Target, a eukaryotic peptidylprolyl isomerase: MSAFDTRELCRESENESYGVEQNFPVTVHATGLVRDTKTKFWSTKDPGQEPFTYTAGGGVIKGWDYGARGMRRGEIRGLRIPAGEGYGPRGFPSWGIPPDADLLFEIEVLDIKRNGLPI

Starting design, a 94-residue minibinder: SLKNRVHAEFERVGAEMQRAAEEKGVDYDTYEETLSVLFRLVLNNLGISLDELAKAIEAVAEDPTKSGTTRFKFMSKYYAFMDFKEEEERKARQ

Backbone model:
């Protein structure tokens, strides 16, 4: 089962109006590949790795930040990130990400912190 | 080394900022504003230049002894910091 509806994980009385939003810490599993070569450059699921926590709204590359918006707890989403929303003309060659590389990410939201938000 | 000092300072300041938000109700208006505060604090606390911090962030991201998660975090910080640095340098030229 690669994806599921987060409504099953919410309290019964809650309105299902929220997901990944700006200013909230998000914890995910993620796997990143260079699109053209399918080469994995990073995964939180590899041995010795751990879930990744970031604050939505600029804490990751643009394509990830935009593509993950609205994801609910427990959701899995595949992102195809064009180079302009990734590492651009520079790339990150030491990680095997060449200039102008499109990226693929699979992201699973494990938790979203929503302190003080109306539900 | 500067790389290790910068890595430690980002962790220390980040934890302090998170604690302040949780315990004292300090609220940052946007994540971009949060990053700006973080970068300014690290620069000021270590007394280093924009160029030195850029190189140190990149060095953490490129360090093969660091975990993949750490390297990914610092790759993201590097790109965010380069935007911040460019804006600061643009302001200085005006």
């Amino acid at each position: 089962m690669s994806a599921f509806d987060t409504r099953e994980l919410c309290r019964e009385s809650e309105n299902e109006s929220y997901g990944v939003e700006q200013n909230f810490p998000v914890t995910v599993h993620a796997t990143g590949l260079v699109r053209d070569t399918k080469t994995k450059f990073w995964s939180t699921k590899d041995p010795g790795q751990e879930p990744f926590t970031y604050t939505a709204g600029g804490g990751v590359i643009k394509g990830w930040d935009y593509g993950a918006r609205g994801m609910r707890r427990g959701e899995i989403r595949g992102l195809r990130i064009p180079a302009g929303e990734g590492y651009g003309p520079r790339g990150f060659p030491s990680w095997g990400i060449p200039p102008d590389a499109d990226l693929l990410f699979e992201i699973e939201v494990l938790d979203i912190k929503r302190n003080g938000l109306p539900i | 080394s500067l790389k290790n000092r910068v890595h430690a300072e980002f962790e220390r300041v980040g934890a302090e900022m998170q604690r302040a938000a949780e315990e004292k109700g300090v609220d940052y208006d946007t994540y971009e504003e949060t990053l700006s505060v973080l970068f300014r604090l690290v620069l000021n606390n270590l007394g280093i230049s924009l160029d030195e911090l850029a190189k140190a962030i990149e060095a953490v991201a490129e360090d093969p002894t660091k975990s993949g998660t750490t390297r990914f975090k610092f790759m993201s910080k590097y790109y965010a910091f380069m935007d911040f640095k460019e804006e600061e340098e643009r302001k200085a030229r005006q």

The site centres on an aromatic pocket lined by the target's Trp42, Phe52, Trp64 and Phe105, which holds Phe72 from binder helix 4. Nearby, the target loop carrying Arg90, Phe92, Ser94 and Trp95 meets binder helices 3 and 4, while the target's Gly57 to Gly59 meet helix 2. The structures and binding outcomes described here are all computational predictions rather than measurements.

Each design changes one or two binder residues in the running best, which at first is the starting design.

## Design 1: Y31R

Is binding predicted to survive Y31R intact?

Result: Yes, and it is predicted to improve greatly. On binder helix 2, Tyr31 lies against the target's Thr55 and Gly57 to Gly59. Arginine keeps the Gly57 contact, reaches target Lys62, hydrogen-bonds to the Val60 backbone and forms a salt bridge with Asp65. These polar links probably outweigh the backbone hydrogen bonds lost at binder Gly68 and Thr69. Y31R is carried forward.

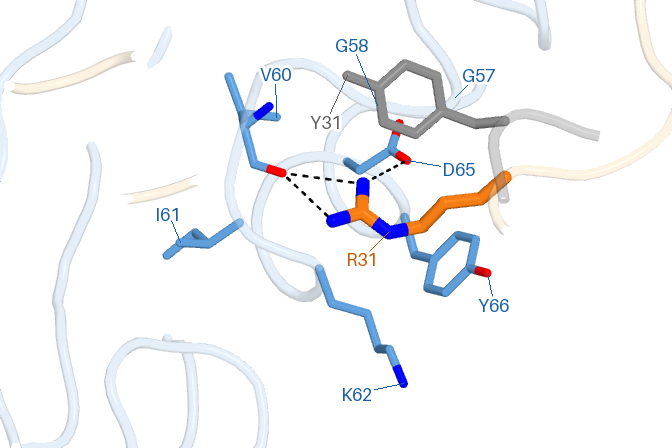
Y31R near target Val60, Lys62 and Asp65, with the old binder laid onto the new pose, the old side chain gray, the new one orange and target residues blue. Throughout, dashed lines are the polar contacts of just the one model drawn; the text follows the consensus of the predictions, so the two can differ.

## Design 2: Y78E

What effect does Y78E have on affinity?

Result: Predicted affinity decreases sharply. Binder Tyr78, on helix 4, only grazes target Arg90, yet the glutamate variant cannot be placed reliably on the target. So faint a contact does not explain the loss. Tyrosine stays.

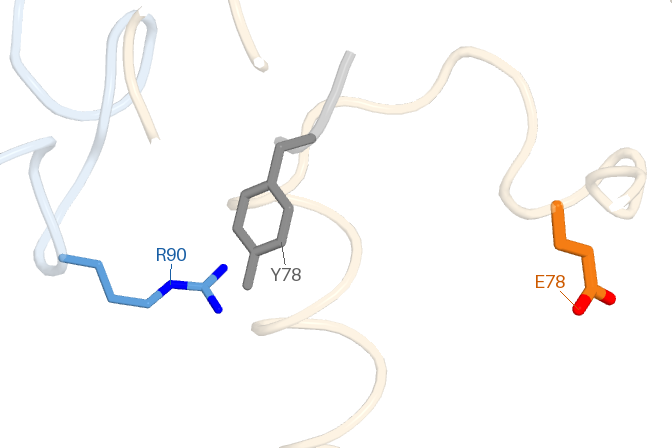
Y78E near target Arg90, with the variant laid onto the earlier design's pose.

## Design 3: Y79T

Would the binder bind better or worse after Y79T?

Result: Neither, predicted binding is similar. On helix 4, Tyr79 touches target Tyr87, Arg90 and Phe92 and hydrogen-bonds to the Gly91 backbone. Threonine keeps the Tyr87 contact and bonds to Arg90 through its own backbone, so the ring seems dispensable. The running best stands.

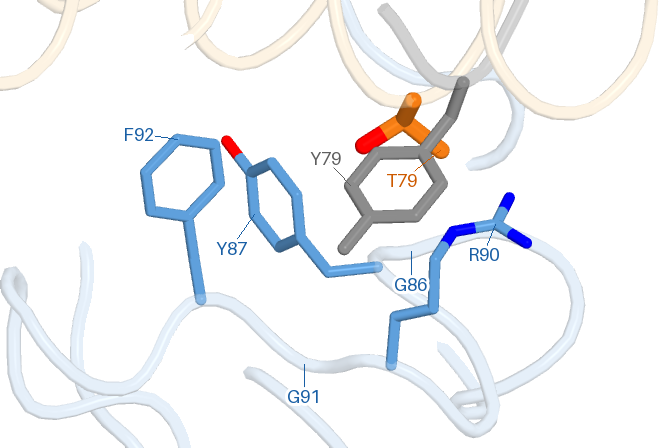
Y79T beside target Tyr87, Arg90, Gly91 and Phe92.

## Design 4: T34L and R40K

Does the T34L and R40K variant weaken or strengthen the association?

Result: It is predicted to weaken it. On helix 2, Thr34 hydrogen-bonds to target Gln22, whereas leucine lacks the hydroxyl and only skims the surface. Binder position 40 has no lasting target contact with either residue. The lost bond is a plausible cause, though neither change is tested alone. Both are dropped.

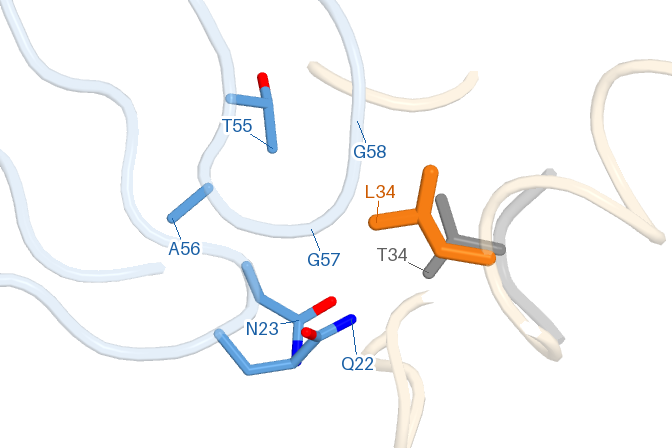
T34L near target Gln22, Asn23 and Gly57.

## Design 5: T69N

Is T69N likely to make the binder stickier?

Result: Yes, it is predicted to be stickier. Thr69, on helix 4, rests against target Phe52. Asparagine retains that contact and adds hydrogen bonds to target Trp42 and the backbones of Glu50 and Pro51. Its amide appears well matched to the polar groups at the pocket's rim. T69N is carried forward.

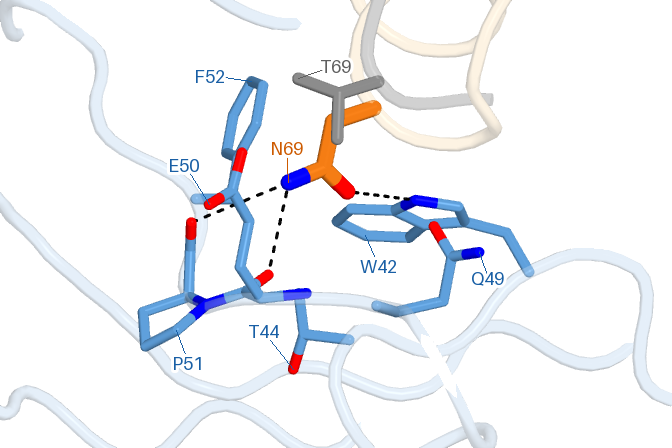
T69N with target Trp42, Glu50, Pro51 and Phe52.

## Design 6: R31K

Is R31K a gain or a loss for binding?

Result: Seemingly neither; the prediction is a wash. Lysine gives up arginine's hydrogen bond to target Val60 and several packing contacts, but keeps the salt bridge to Asp65. Positive charge may therefore be the main need here, although contacts also shift elsewhere. Arginine stays.

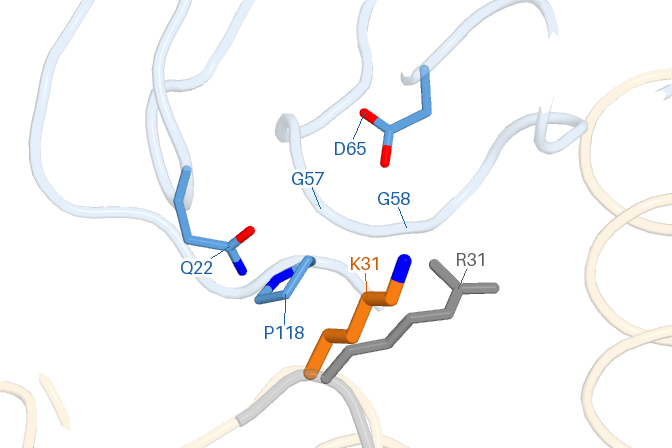
R31K near target Gly57 and Asp65, with the old binder laid onto the new pose.

## Design 7: A61L

Does binding survive A61L intact?

Result: No, it is predicted to weaken greatly. Ala61, on helix 3, touches target Phe92, and its backbone hydrogen-bonds to target Trp95. Leucine keeps the first contact but loses the bond, perhaps because its bulk prevents a close approach. Alanine stays.

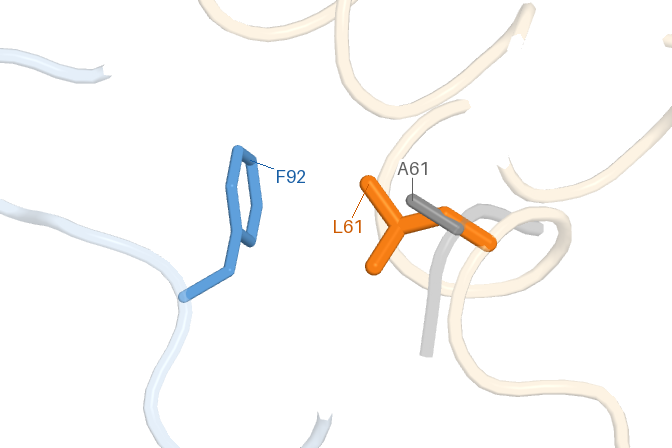
A61L beside target Phe92.

## Design 8: E62Q

How does E62Q affect affinity?

Result: Computed affinity decreases. Glu62, on helix 3, forms a salt bridge with target Arg90 and a hydrogen bond with Ser94. Glutamine still touches this loop but makes neither link. Since the two side chains are similar in size, the charge probably matters. Glutamate stays.

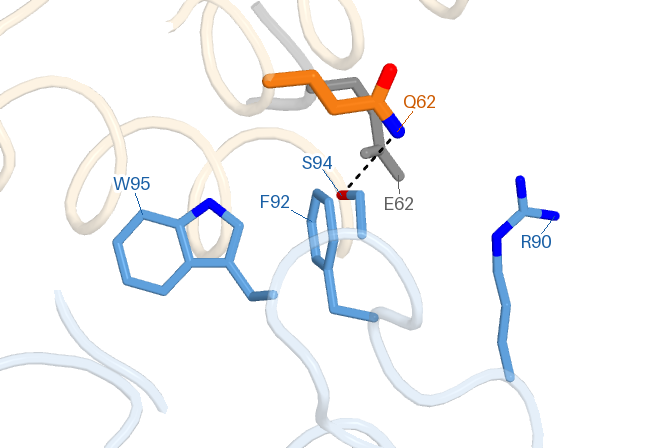
E62Q with target Arg90, Phe92 and Ser94.

## Design 9: A21V and D29K

Would the binder bind better or worse after A21V and D29K?

Result: Better, by prediction. On helix 1, Ala21 hardly reaches target Asn115, while the larger valine sits against both Asn115 and Asn23. Binder loop residue 29 only brushes target Gln22, before and after. Closer packing may help, but so may the charge reversal, and the two are not separated. Both are carried forward.

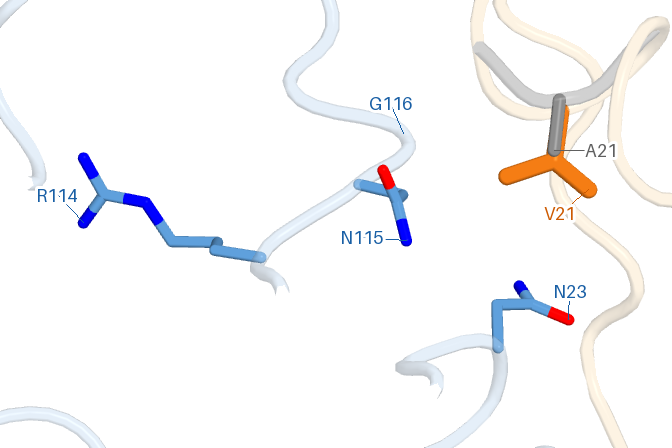
A21V near target Asn23 and Asn115.

## Design 10: V21N

Does V21N weaken or strengthen the association?

Result: It is predicted to do neither. Asparagine keeps valine's contact with target Asn23 but not Asn115, and binder Asp27 loses a hydrogen bond to Asn23. The position seems to accept a polar side chain of similar size. Valine stays.

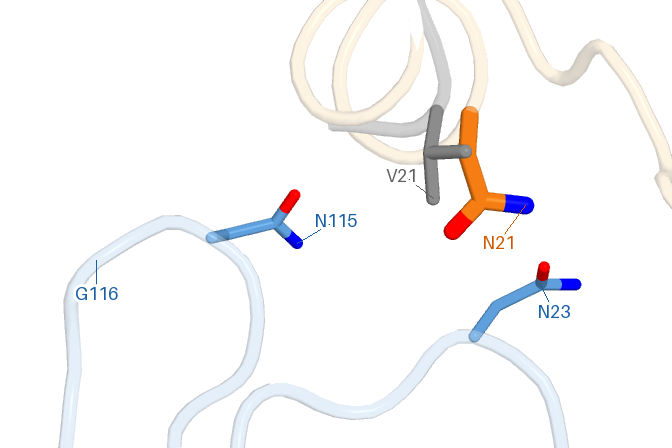
V21N near target Asn23, Asn115 and Gly116.

## Design 11: E22Q

Is E22Q likely to make the binder stickier?

Result: No, predicted binding is about unchanged. On helix 1, glutamine loses Glu22's salt bridge to target Lys113 while still touching Asn115. That charge pair apparently contributes little. The running best stands.

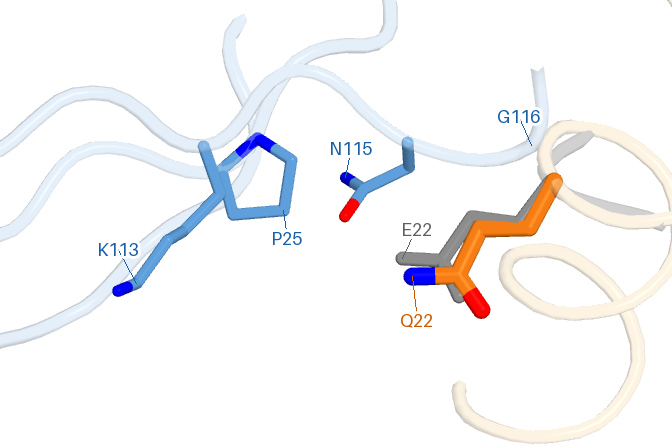
E22Q with target Lys113 and Asn115.

## Design 12: R71E

Is R71E a gain or a loss for binding?

Result: A large predicted loss. Arg71, on helix 4, lies against target Trp95, and glutamate leaves no dependable model of the complex. A long, positive side chain generally suits a tryptophan ring better than a carboxylate does, which may explain the difference. Arginine stays.

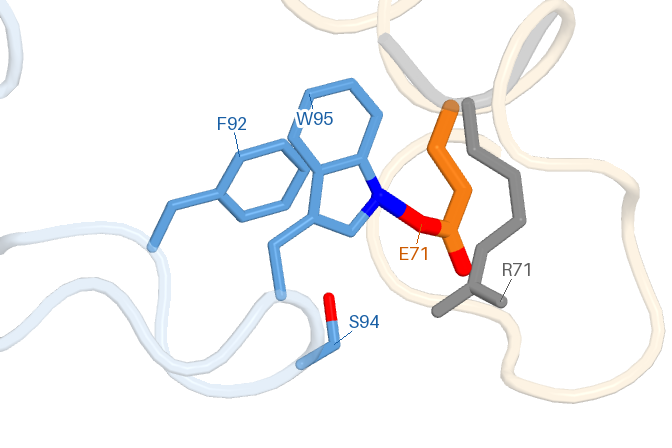
R71E near target Phe92, Ser94 and Trp95.

## Design 13: S76A

Does binding survive S76A intact?

Result: Yes, it is predicted to remain intact. Ser76, on helix 4, touches target Val60 and Ile61 and hydrogen-bonds to the Ile61 backbone. Alanine keeps only the packing, suggesting that a compact fit matters more than the hydroxyl. Serine stays.

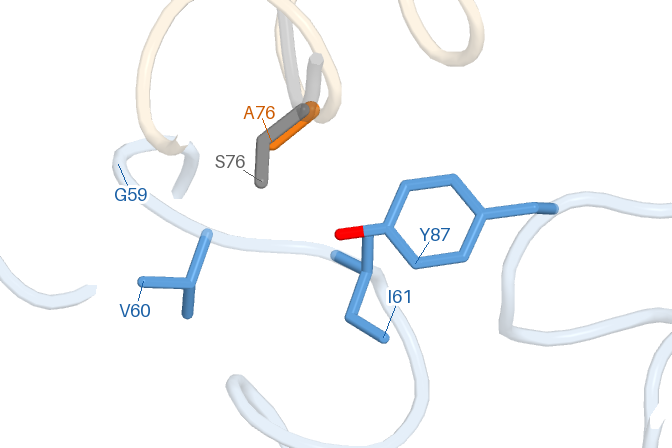
S76A beside target Val60 and Ile61.

## Design 14: Y28S and E32L

What effect do Y28S and E32L have on affinity?

Result: Predicted affinity falls steeply. The backbone of binder loop residue Tyr28 hydrogen-bonds to target Gln22 and Asn23, while serine bonds only to Asn23. On helix 2, Glu32 hydrogen-bonds to target Tyr66, while leucine finds no steady partner. Either loss of polar contact could be responsible. Both changes are dropped.

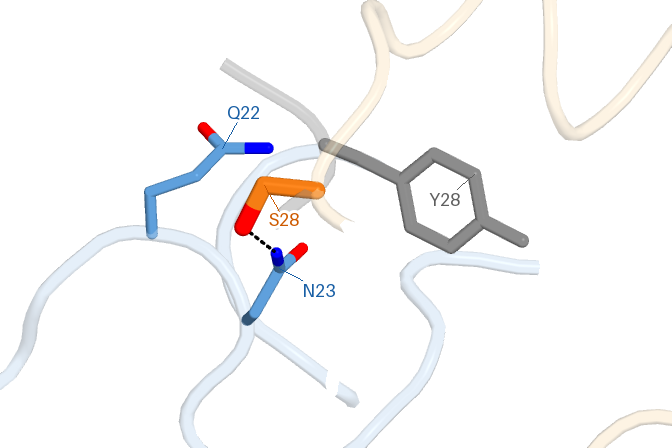
Y28S beside target Gln22 and Asn23.

## Design 15: E22D and Y79T

Would the binder bind better or worse after E22D and Y79T?

Result: Better, as modelled. The shorter Asp22 keeps touching target Asn115 but loses the Lys113 salt bridge, and Thr79 touches only target Tyr87. Elsewhere, binder Gln18 gains a hydrogen bond to the target's Asn23 backbone, and binder Met82 meets target Arg90. Y79T alone is neutral in an earlier background and E22D is never tried alone, so neither can take the credit. Both are carried forward.

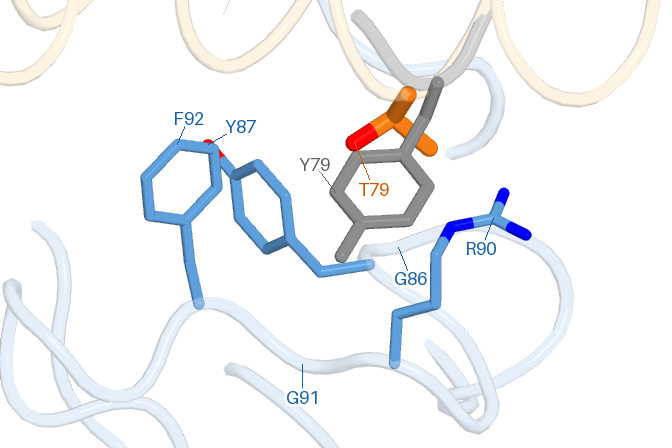
Y79T with target Tyr87, Arg90 and Phe92.

## Design 16: F72Y

Does F72Y weaken or strengthen the association?

Result: It is predicted to weaken it greatly. Tyrosine keeps Phe72's contacts in the aromatic pocket and even adds a hydrogen bond to target Tyr87, while binder Gln18 changes partners. Fitting a hydroxyl into this largely nonpolar space may cost more than the bond repays. Phenylalanine stays.

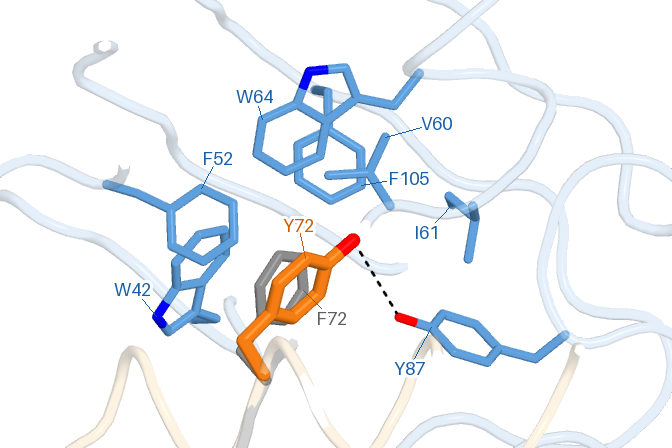
F72Y among target Trp42, Phe52, Trp64, Tyr87 and Phe105.

## Design 17: F72W and M82E

Are F72W and M82E likely to make the binder stickier?

Result: No, it is predicted to be far less sticky. On helix 4, Phe72 occupies the pocket and Met82 leans on target Arg90, but the variant has no reliable bound arrangement. Tryptophan may be too large for the pocket, though M82E could also contribute. Both are dropped.

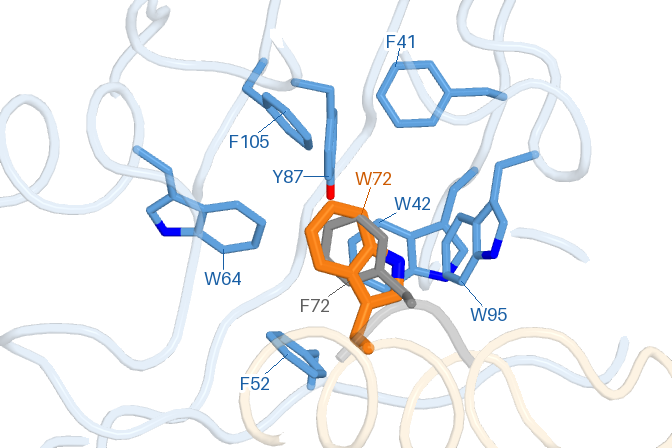
F72W among target Trp42, Phe52, Trp64 and Phe105.

## Design 18: A61Y and S76R

Is the A61Y and S76R variant a gain or a loss for binding?

Result: A large loss, by prediction. Binder Tyr61, like leucine before it, loses the backbone bond to target Trp95. Binder Arg76 trades serine's bond to the target's Ile61 backbone for bonds to Gly58 and Val60, and the binder shifts. Crowding at either position is a plausible cause. Both changes are dropped.

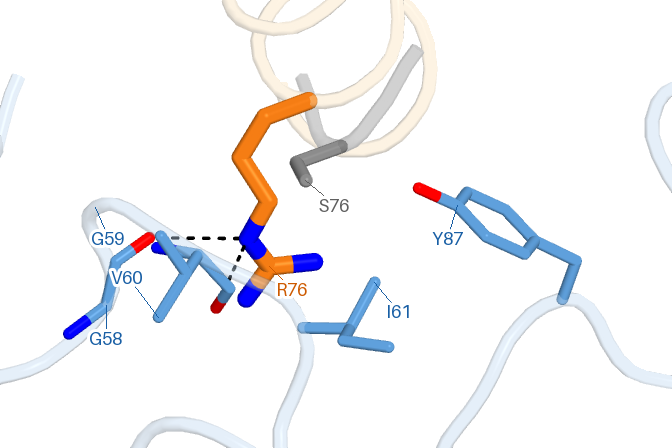
S76R near target Gly58, Gly59, Val60 and Ile61.

## The overall best

Design 15 finishes as the best, with far better predicted binding than the start. It carries A21V, E22D, D29K, Y31R, T69N and Y79T.

Final sequence: SLKNRVHAEFERVGAEMQRAVDEKGVDYKTREETLSVLFRLVLNNLGISLDELAKAIEAVAEDPTKSGNTRFKFMSKYTAFMDFKEEEERKARQ

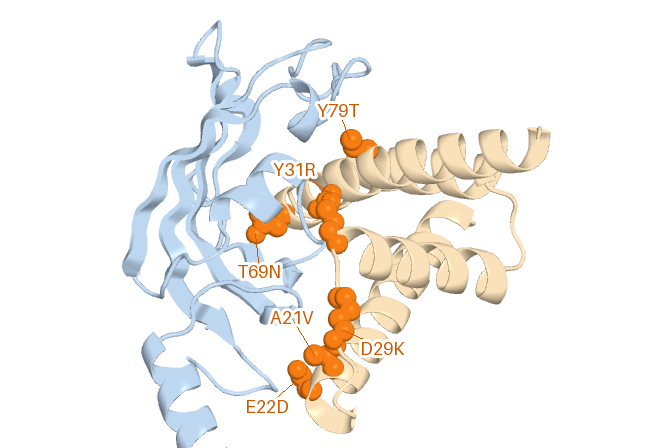
The final complex, with the target pale blue, the binder pale orange and side chains that differ from the start as orange spheres.

## What this target wants

The predictions favor phenylalanine at binder position 72 in the aromatic pocket, with Asn69 hydrogen-bonding at the rim. They favor a positive side chain at 31 facing target Asp65, glutamate at 62 facing target Arg90, and arginine at 71 against target Trp95. Binder positions 61 and 76 do best small, while 21, 22 and 79 allow some variety.

The predictions disfavor a hydroxyl at binder position 72, bulk at 61, loss of charge at 62, and glutamate at 71 or 78. Paired changes also warn, less certainly, against enlarging 72 or 76 and against replacing the binder's hydrogen-bonding Glu32 or Thr34 with leucine.